# A minibinder on the helical face of an ArsR domain protein

The surface this binder covers is mostly helical, with leucines and other nonpolar side chains bordered by arginines. It belongs to the target, a bacterial regulatory protein with an ArsR domain from a mine drainage metagenome. The starting binder has 63 residues and two helices.

Target sequence: MLIVVDMMAGAKVELGLVPRLERLTGEDASCCVPEYRALSREVTHAQGFSRALTRARALSDRSRMTAVILLRRRPELCACEIQAVLGVSHATVSHHMRILSKAGIVQGRRKGKWMYYRLASAAGVDIP

Starting binder sequence: SMSDDELQDLLEEAVQIIYNLEDMYEENGNNDEEIKEILIMLIMMAEAIQEELERRREERRGS

Computed backbone of the complex, before any changes:
């Protein structure tokens, strides 16, 4: 928090985006960026950006991120198990899981009387 | 296509989401591969929005 990026907290668009990308990848981002920039430009022109932003919004909540982390450790969980970990009402779990499902992050299915959730296949999002 | 104002609004929202996800990533010891992948994509998209807004400014200057 005491880093150079405090100007980003107060400034709307003065981002060190390339340095952030380099820190995350551990490499000089310039070698791989042209491919992603071409794709990203198409997204911003065709409103395809909204899908990626919807996924980011869905994960920008600590309860929803906790649910996703749980599902990485257990391939499938019932709503009751998620509710127990989050310490919230059943309606709140349903609300969160609906947001994650609409964003394509989780899939729900009924097994008998219970709703179960799993992570959506990465293939279902990025299949060539 | 999206207007300049719409793009600026999306950029501002993306920046706030980037900050929030970076906090979560740090809390997990910079170790959560899924958060990392989302951050990479979102940062690249934010960069693309900045480039498009700059391109539109240059067009308005008659370049």
């Amino acid at each position: 928090m005491l880093i150079v990026v405090d100007m980003m907290a107060g400034a709307k668009v003065e981002l060190g985006l390339v340095p952030r990308l380099e820190r995350l990848t551990g490499e000089d981002a310039s070698c791989c960026v042209p491919e992603y920039r071409a794709l990203s430009r198409e997204v911003t022109h065709a409103q395809g950006f909204s899908r990626a932003l919807t996924r980011a919004r869905a994960l920008s909540d600590r309860s929803r991120m906790t649910a996703v982390i749980l599902l990485r450790r257990r391939p499938e969980l019932c709503a009751c198990e998620i509710q127990a970990v989050l310490g919230v009402s059943h309606a709140t779990v349903s609300h969160h899981m609906r947001i994650l499902s609409k964003a394509g992050i989780v899939q729900g299915r009924r097994k008998g009387k219970w709703m179960y959730y799993r992570l959506a296949s990465a293939a279902g999002v990025d299949i060539p | 296509s999206m207007s300049d104002d719409e793009l600026q609004d999306l950029l501002e929202e993306a920046v706030q989401i980037i900050y929030n996800l970076e906090d979560m990533y740090e809390e997990n010891g910079n170790n959560d591969e899924e958060i990392k992948e989302i951050l990479i994509m979102l940062i690249m998209m934010a960069e693309a929005i900045q480039e498009e807004l700059e391109r539109r400014r240059e067009e308005r200057r008659g370049s």

Every structure and outcome here reflects how a computational model sees the interface, and none was measured in a lab.

At the start, the binder's first helix runs past the target's Phe49, Arg57, Ser60 and Arg62. Its second helix lies against the target's Leu17, Leu21, Leu24, Ala56 and Met65. Each trial mutates the best design so far and is compared with it. Mutated residues always belong to the binder.

## Around the target's Leu15, Leu17 and Leu24

Trial 1 puts aspartate in place of Glu12 and methionine in place of Leu39, and the pair is predicted to be neutral. Position 12, in the first helix, has no lasting hold on the target in either form. In the second helix, methionine rests on the target's Leu24 as leucine did, so either nonpolar chain seems to serve. Neither mutation is kept.

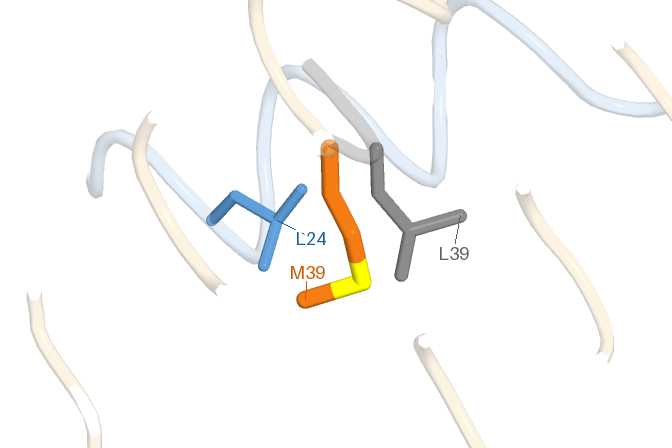
Methionine in place of Leu39 beside the target's Leu24, with the old side chain gray, the new one orange and the target blue. Each close-up shows one of several predicted models, with close polar atoms joined by dashes; the description keeps to bonds found in a majority of the models.

Trial 2 brings lysine in place of Ser1, glutamate in place of Tyr19 and isoleucine in place of Glu47. Computed binding stays about level, and the design is set aside. Positions 1 and 19 only graze the target before and after. Glu47, in the second helix, meets the target's Leu17, while isoleucine also reaches Val18 and Tyr36. That broader nonpolar contact brings no net gain in this combination.

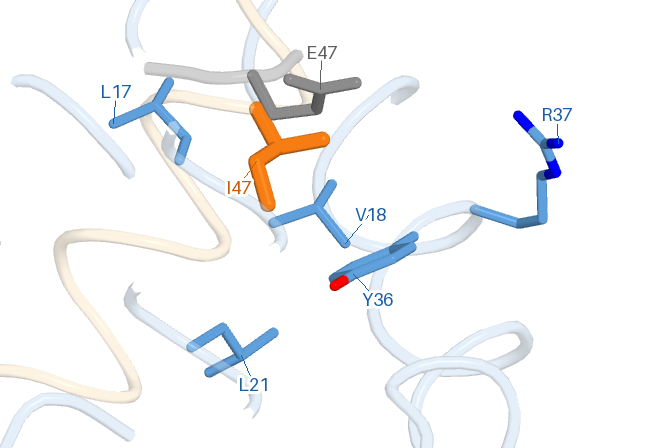
Isoleucine in place of Glu47, with the target's Leu17, Val18, Leu21, Tyr36 and Arg37.

With glutamate in place of Leu10 and phenylalanine in place of Ile43, trial 3 is predicted to be neutral and is not adopted. Leu10 lies against the target's Phe49 and Leu53, which glutamate merely brushes. Phenylalanine keeps the target's Leu17 and Arg20 but trades Leu21 for Leu24. Elsewhere, the binder's Glu34 gains a salt bridge to the target's Arg55, and its Glu47 leaves the target's Leu17. Gains and losses may cancel.

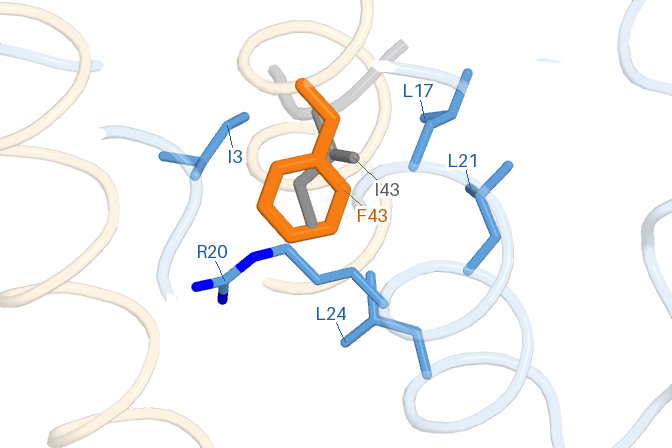
Phenylalanine in place of Ile43, with the target's Ile3, Leu17, Arg20, Leu21 and Leu24.

Trial 4 has aspartate in place of Glu12, alanine in place of Glu52 and histidine in place of Arg55. The predicted effect is negligible, so nothing carries forward. None of these helical positions engages the target consistently before or after, which probably explains the indifference.

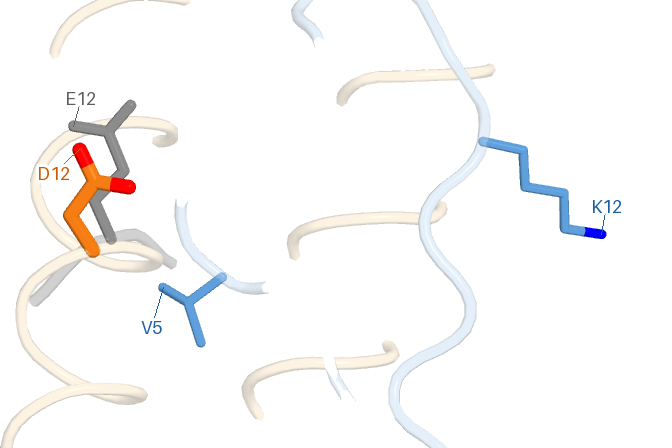
Aspartate in place of Glu12, with the target's Val5 and Lys12.

In trial 5, leucine in place of Val15 and methionine in place of Leu21 leave computed binding much as it was. Both sit in the first helix. The new leucine retains valine's contact with the target's Leu15, and methionine settles against the target's Ser60, which Leu21 only skimmed. The binder also shifts on the target, but the starting design remains the best so far.

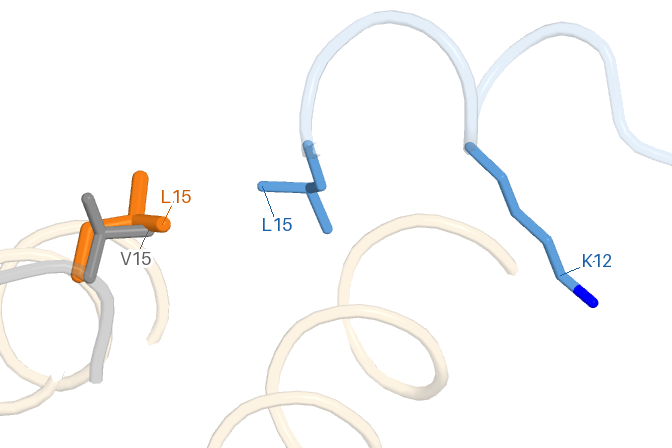
Leucine in place of Val15, with the target's Lys12 and Leu15.

Trial 6 combines alanine in place of Val15, threonine in place of Ile43 and glutamine in place of Glu47. It is predicted to be neutral and goes no further. Alanine meets the target's Met7 instead of Leu15. The smaller threonine holds the target's Leu17 and Leu21 but loses Arg20, while glutamine adds Tyr36 to its Leu17 contact. Position 43 appears to tolerate both larger and smaller side chains.

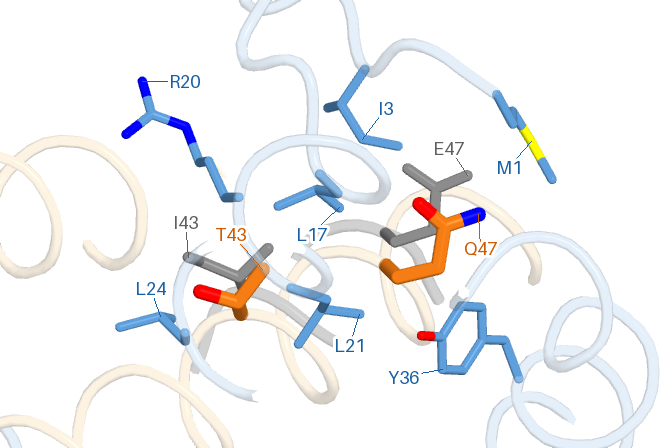
Glutamine in place of Glu47 and threonine in place of Ile43, with target residues including Leu17, Arg20, Leu21 and Tyr36.

## Beside the target's Arg62 and Leu59

Trial 7 places isoleucine in place of Glu27 and aspartate in place of Asn28, at the end of the first helix. Computed binding hardly moves, and both are dropped. Isoleucine gives up glutamate's salt bridge to the target's Arg62, and position 28 stays unengaged. The binder's Ile49 picks up the target's Val43. The lost bridge may be dispensable, as exposed ion pairs often are because water competes for both charges.

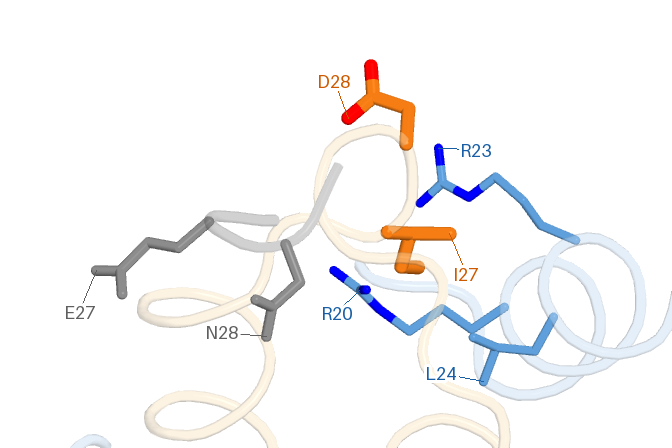
Isoleucine in place of Glu27 and aspartate in place of Asn28, with the old binder laid onto the new pose and the target's Arg20, Arg23 and Leu24 drawn.

For trial 8, glycine in place of Lys36 and valine in place of Ile38, the prediction is neutral, and neither is retained. Lys36 leans on the target's Leu24 and hydrogen-bonds to its backbone, whereas glycine leaves only a faint touch. Valine preserves the contacts with the target's Ala56 and Leu59, and the binder's Leu21 now reaches that Leu59 too. The lysine's hydrogen bond seems not to be essential.

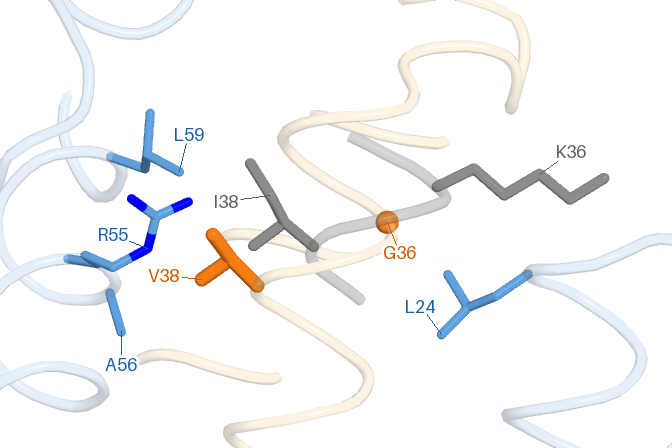
Valine in place of Ile38 and glycine in place of Lys36, with the target's Leu24, Arg55, Ala56 and Leu59.

## The target's Phe49, Val18 and the polar rim

Trial 9 pairs alanine in place of Leu10 with isoleucine in place of Glu47. Computed binding goes up, and this becomes the best design so far. Alanine keeps the target's Phe49 but releases Leu53, while isoleucine adds the target's Val18 to Leu17. The binder's Met2 also gains the target's Phe49, and its Met41 the target's Ile127. Removing a charge from a nonpolar patch plausibly helps, but the same isoleucine was part of the neutral trial 2, so it cannot take the credit alone.

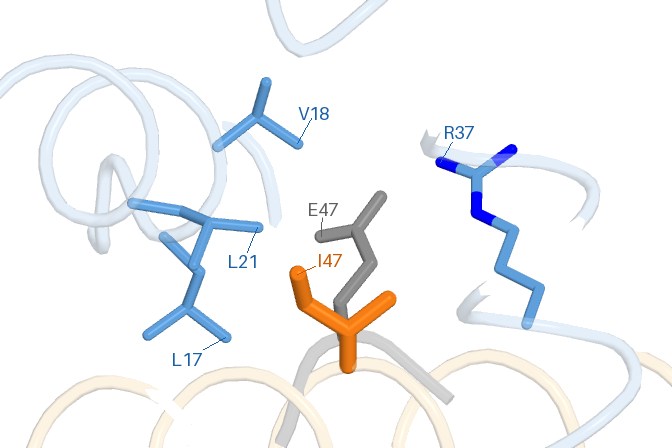
Isoleucine in place of Glu47, with the target's Leu17, Val18, Leu21 and Arg37.

Trial 10 introduces glutamate in place of Leu21, glutamine in place of Glu52 and asparagine in place of Glu54. The set is predicted to be deleterious and is discarded. Glutamine keeps the target's Thr44 and adds a hydrogen bond to Ser40, while position 54 stays clear. Glu21 skims the target's Leu59, Ser60 and Asp61, and the binder's Asn20 loses its hydrogen bond to the backbone of that Ser60. An acid near a leucine and an aspartate could be the trouble, though no variant isolates it.

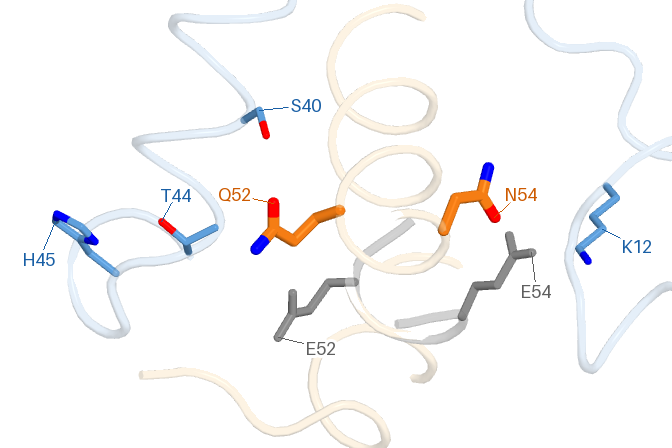
Glutamine in place of Glu52 and asparagine in place of Glu54, with the target's Lys12, Ser40, Thr44 and His45.

Phenylalanine in place of Glu27 and threonine in place of Glu51 make up trial 11, which is predicted to be neutral and is left behind. The aromatic ring lies against the target's Arg62 where glutamate formed a salt bridge. Threonine, in the second helix, abandons Glu51's contact and bridge with the target's Arg37. As in trial 7, these ion pairs appear replaceable.

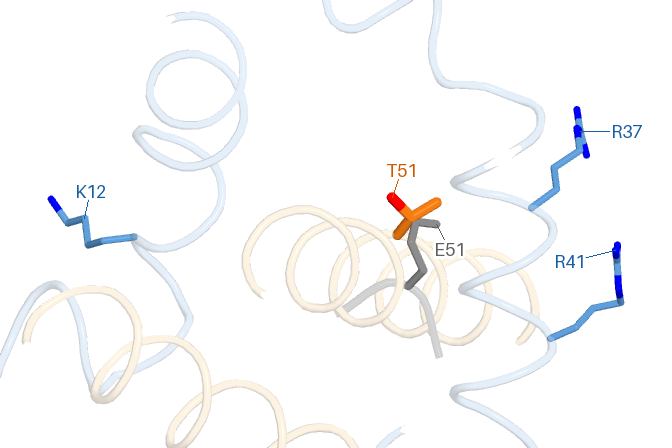
Threonine in place of Glu51, with the target's Lys12, Arg37 and Arg41.

Trial 12 uses tyrosine in place of Glu22 and valine in place of Lys36. Computed binding holds steady, and the best design so far stands. Tyrosine exchanges a salt bridge to the target's Arg20 for close contact with Arg20 and Leu24. Valine stays on that Leu24 without lysine's hydrogen bond. Among other rearrangements, the binder's Tyr19 gains a hydrogen bond to the backbone of the target's Leu15, and its Ala46 leaves the target's Leu17. Nonpolar contact may be making up for the lost polar links.

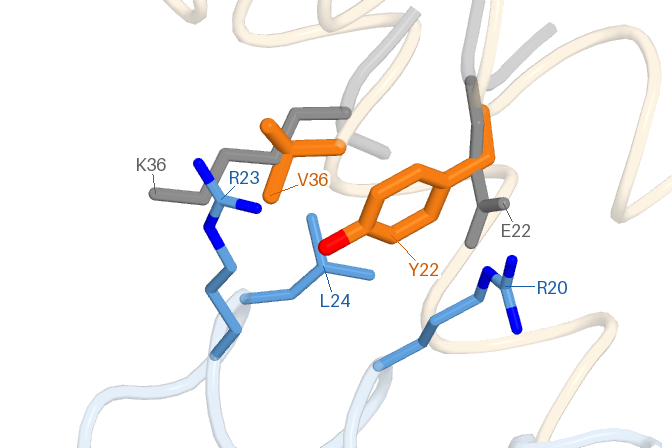
Tyrosine in place of Glu22 and valine in place of Lys36, with the target's Arg20, Arg23 and Leu24.

In trial 13, arginine in place of Met2 and leucine in place of Glu13 have no clear predicted effect and are not kept. Arginine, in the N-terminal loop, adds the target's Ala46 to Phe49. Leucine rests on the target's Ala56 and Arg57 instead of forming a salt bridge to the latter. The binder moves, bringing its Glu6 and Leu7 onto the target's Phe49 but breaking, among other contacts, its Asn20 bond to the target's Ser60 backbone. That bond's loss therefore need not lower computed binding.

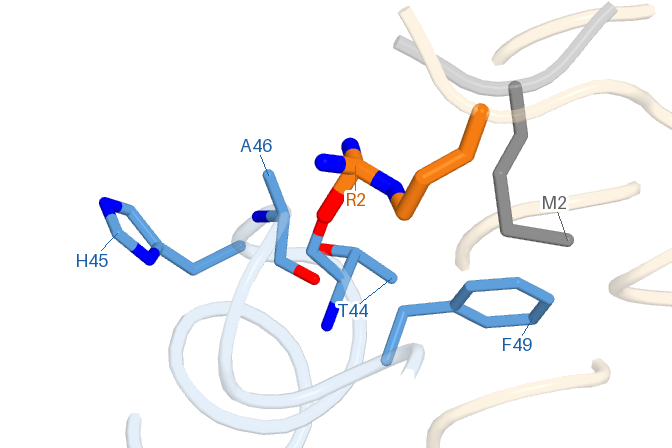
Arginine in place of Met2, with the target's Thr44, His45, Ala46 and Phe49.

## Near the target's Arg55, Arg62 and Glu35

Trial 14 sets glutamate in place of Gln8, valine in place of Ile18 and arginine in place of Ile38. The predicted effect is positive, and all three carry forward. Position 8 remains off the target, and valine loses a glancing contact with the target's Leu17. Arginine's long chain keeps the target's Leu59 and Met65 but gives up Val125, and its charge sits near the target's equally positive Arg55. These contacts do not explain the gain.

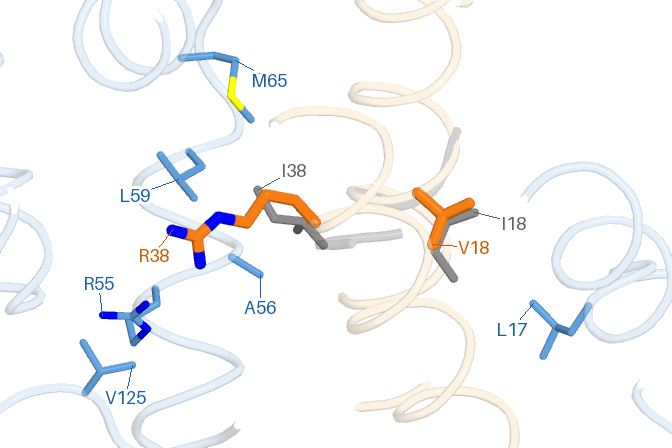
Arginine in place of Ile38 and valine in place of Ile18, with the target's Leu17, Arg55, Ala56, Leu59, Met65 and Val125.

With glutamate in place of Asp23 and alanine in place of Ile49, trial 15 is predicted to be beneficial and becomes the best design so far. Aspartate had no stable partner, but glutamate, one carbon longer, forms a salt bridge with the target's Arg62. Alanine still touches the target's Phe49, and the binder's Leu7 and Ala14 now join it, perhaps because the smaller side chain makes room. The binder's Arg38 also escapes the target's Arg55. Either mutation, or both, could be responsible.

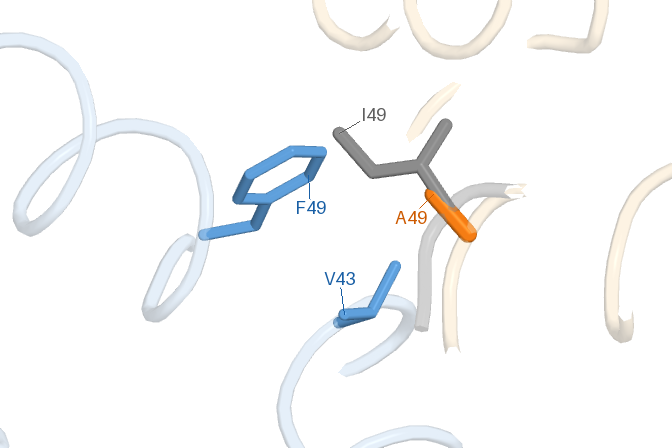
Alanine in place of Ile49, with the target's Val43 and Phe49.

Trial 16 brings glycine in place of Ser1, serine in place of Asp32 and lysine in place of Ile40. Computed binding goes up, and the three are adopted. Glycine loses a slight touch on the target's Thr44, and serine, in the loop between the helices, loosens contact with the target's Ile69. Lysine trades the target's Leu21, Leu24 and Thr25 for a salt bridge to Glu35. The binder's Leu11 and Met41 gain the target's Leu15 and Leu39, respectively. The new ion pair and nonpolar contacts may outweigh two drawbacks: the binder's Lys36 loses its hydrogen bond, and its Arg38 approaches the target's Arg72.

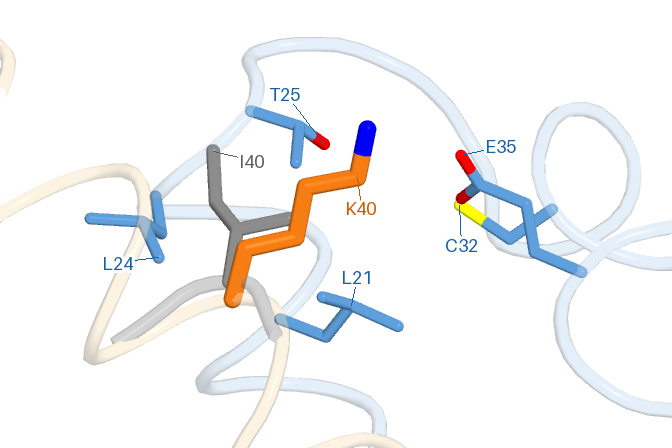
Lysine in place of Ile40, with the target's Leu21, Leu24, Thr25, Cys32 and Glu35.

## From the target's Ala56 to Phe49

Trial 17 has methionine in place of Ile17, glutamine in place of Asn28 and alanine in place of Glu37. Computed binding goes down, so none is kept. Positions 28 and 37 stay off the target, and methionine covers the target's Ala56, Arg57 and Ser60 as isoleucine did. Despite new contacts elsewhere, the binder's Leu7 and Ala10 lose the target's Phe49, and its Leu11 loses the target's Leu15. Methionine's different shape may unseat the first helix, but this is not tested alone.

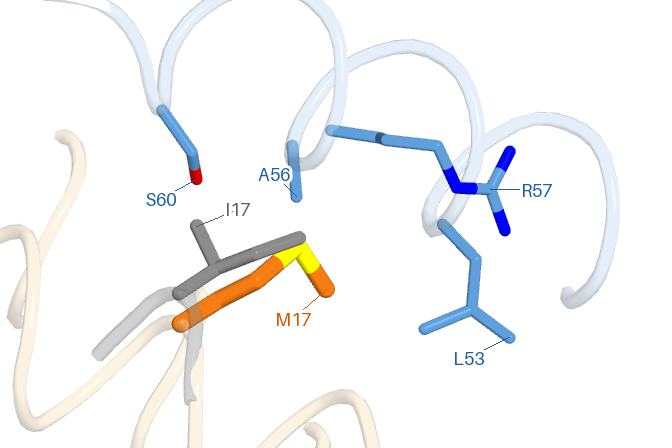
Methionine in place of Ile17, with the target's Leu53, Ala56, Arg57 and Ser60.

Valine in place of Met2 and tryptophan in place of Leu7, in trial 18, are predicted to be neutral and are not adopted. Valine touches the target's Ala46 instead of Phe49. Tryptophan keeps that Phe49 and exchanges the target's Val43 for Thr44. Other contacts come and go, and the binder's Glu37 nears the target's similarly charged Glu35. The larger ring offers no evident advantage here.

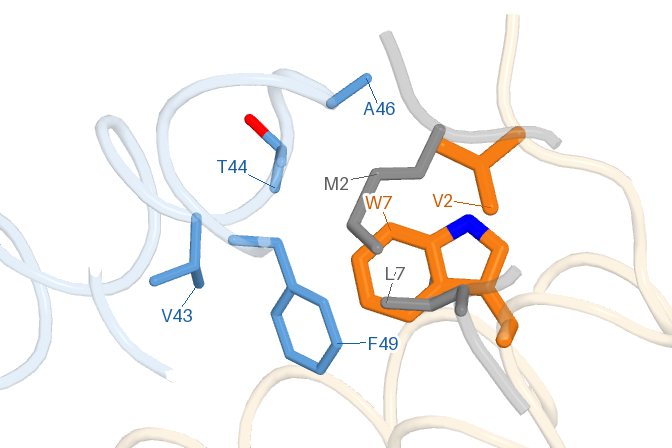
Tryptophan in place of Leu7 and valine in place of Met2, with the target's Val43, Thr44, Ala46 and Phe49.

## The whole interface

The best design overall comes from trial 16 and also carries the mutations of trials 9, 14 and 15. Its computed binding is far above that of the start, and its interface is predicted with confidence.

Final binder sequence: GMSDDELEDALEEAVQIVYNLEEMYEENGNNSEEIKERLKMLIMMAIAAQEELERRREERRGS

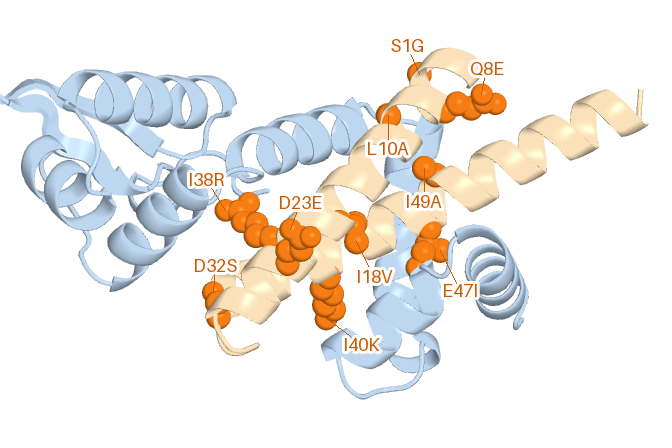
The final complex, with the target pale blue, the binder pale orange and side chains that differ from the start as orange spheres.

The predictions favor a nonpolar center. The binder's Met2, Leu7, Ala10, Met45 and Ala49 gather around the target's Phe49, and alanine suffices at 10 and 49. Its Ile43, Ala46 and Ile47 cover the target's Leu17, and its Met44 reaches the target's Leu21 and Tyr36. The binder's Ile17 and Leu42 rest on the target's Ala56, and its Met24 and Ile35 on the target's Met65.

Around this center, the favored design has glutamate at binder position 23 for the target's Arg62, lysine at 40 for the target's Glu35, and Asn20 hydrogen-bonding to the target's Ser60. The binder's salt bridges from positions 13, 22, 27 and 51 appear replaceable, and its Arg38 is tolerated despite nearby positive charge.

The predictions argue for caution with an acid at binder position 21, methionine at 17, and changes that pull the first helix away from the target's Phe49 and Leu15. Because every trial combines mutations, these preferences are inferences about individual side chains, and the support is strongest for the combinations themselves.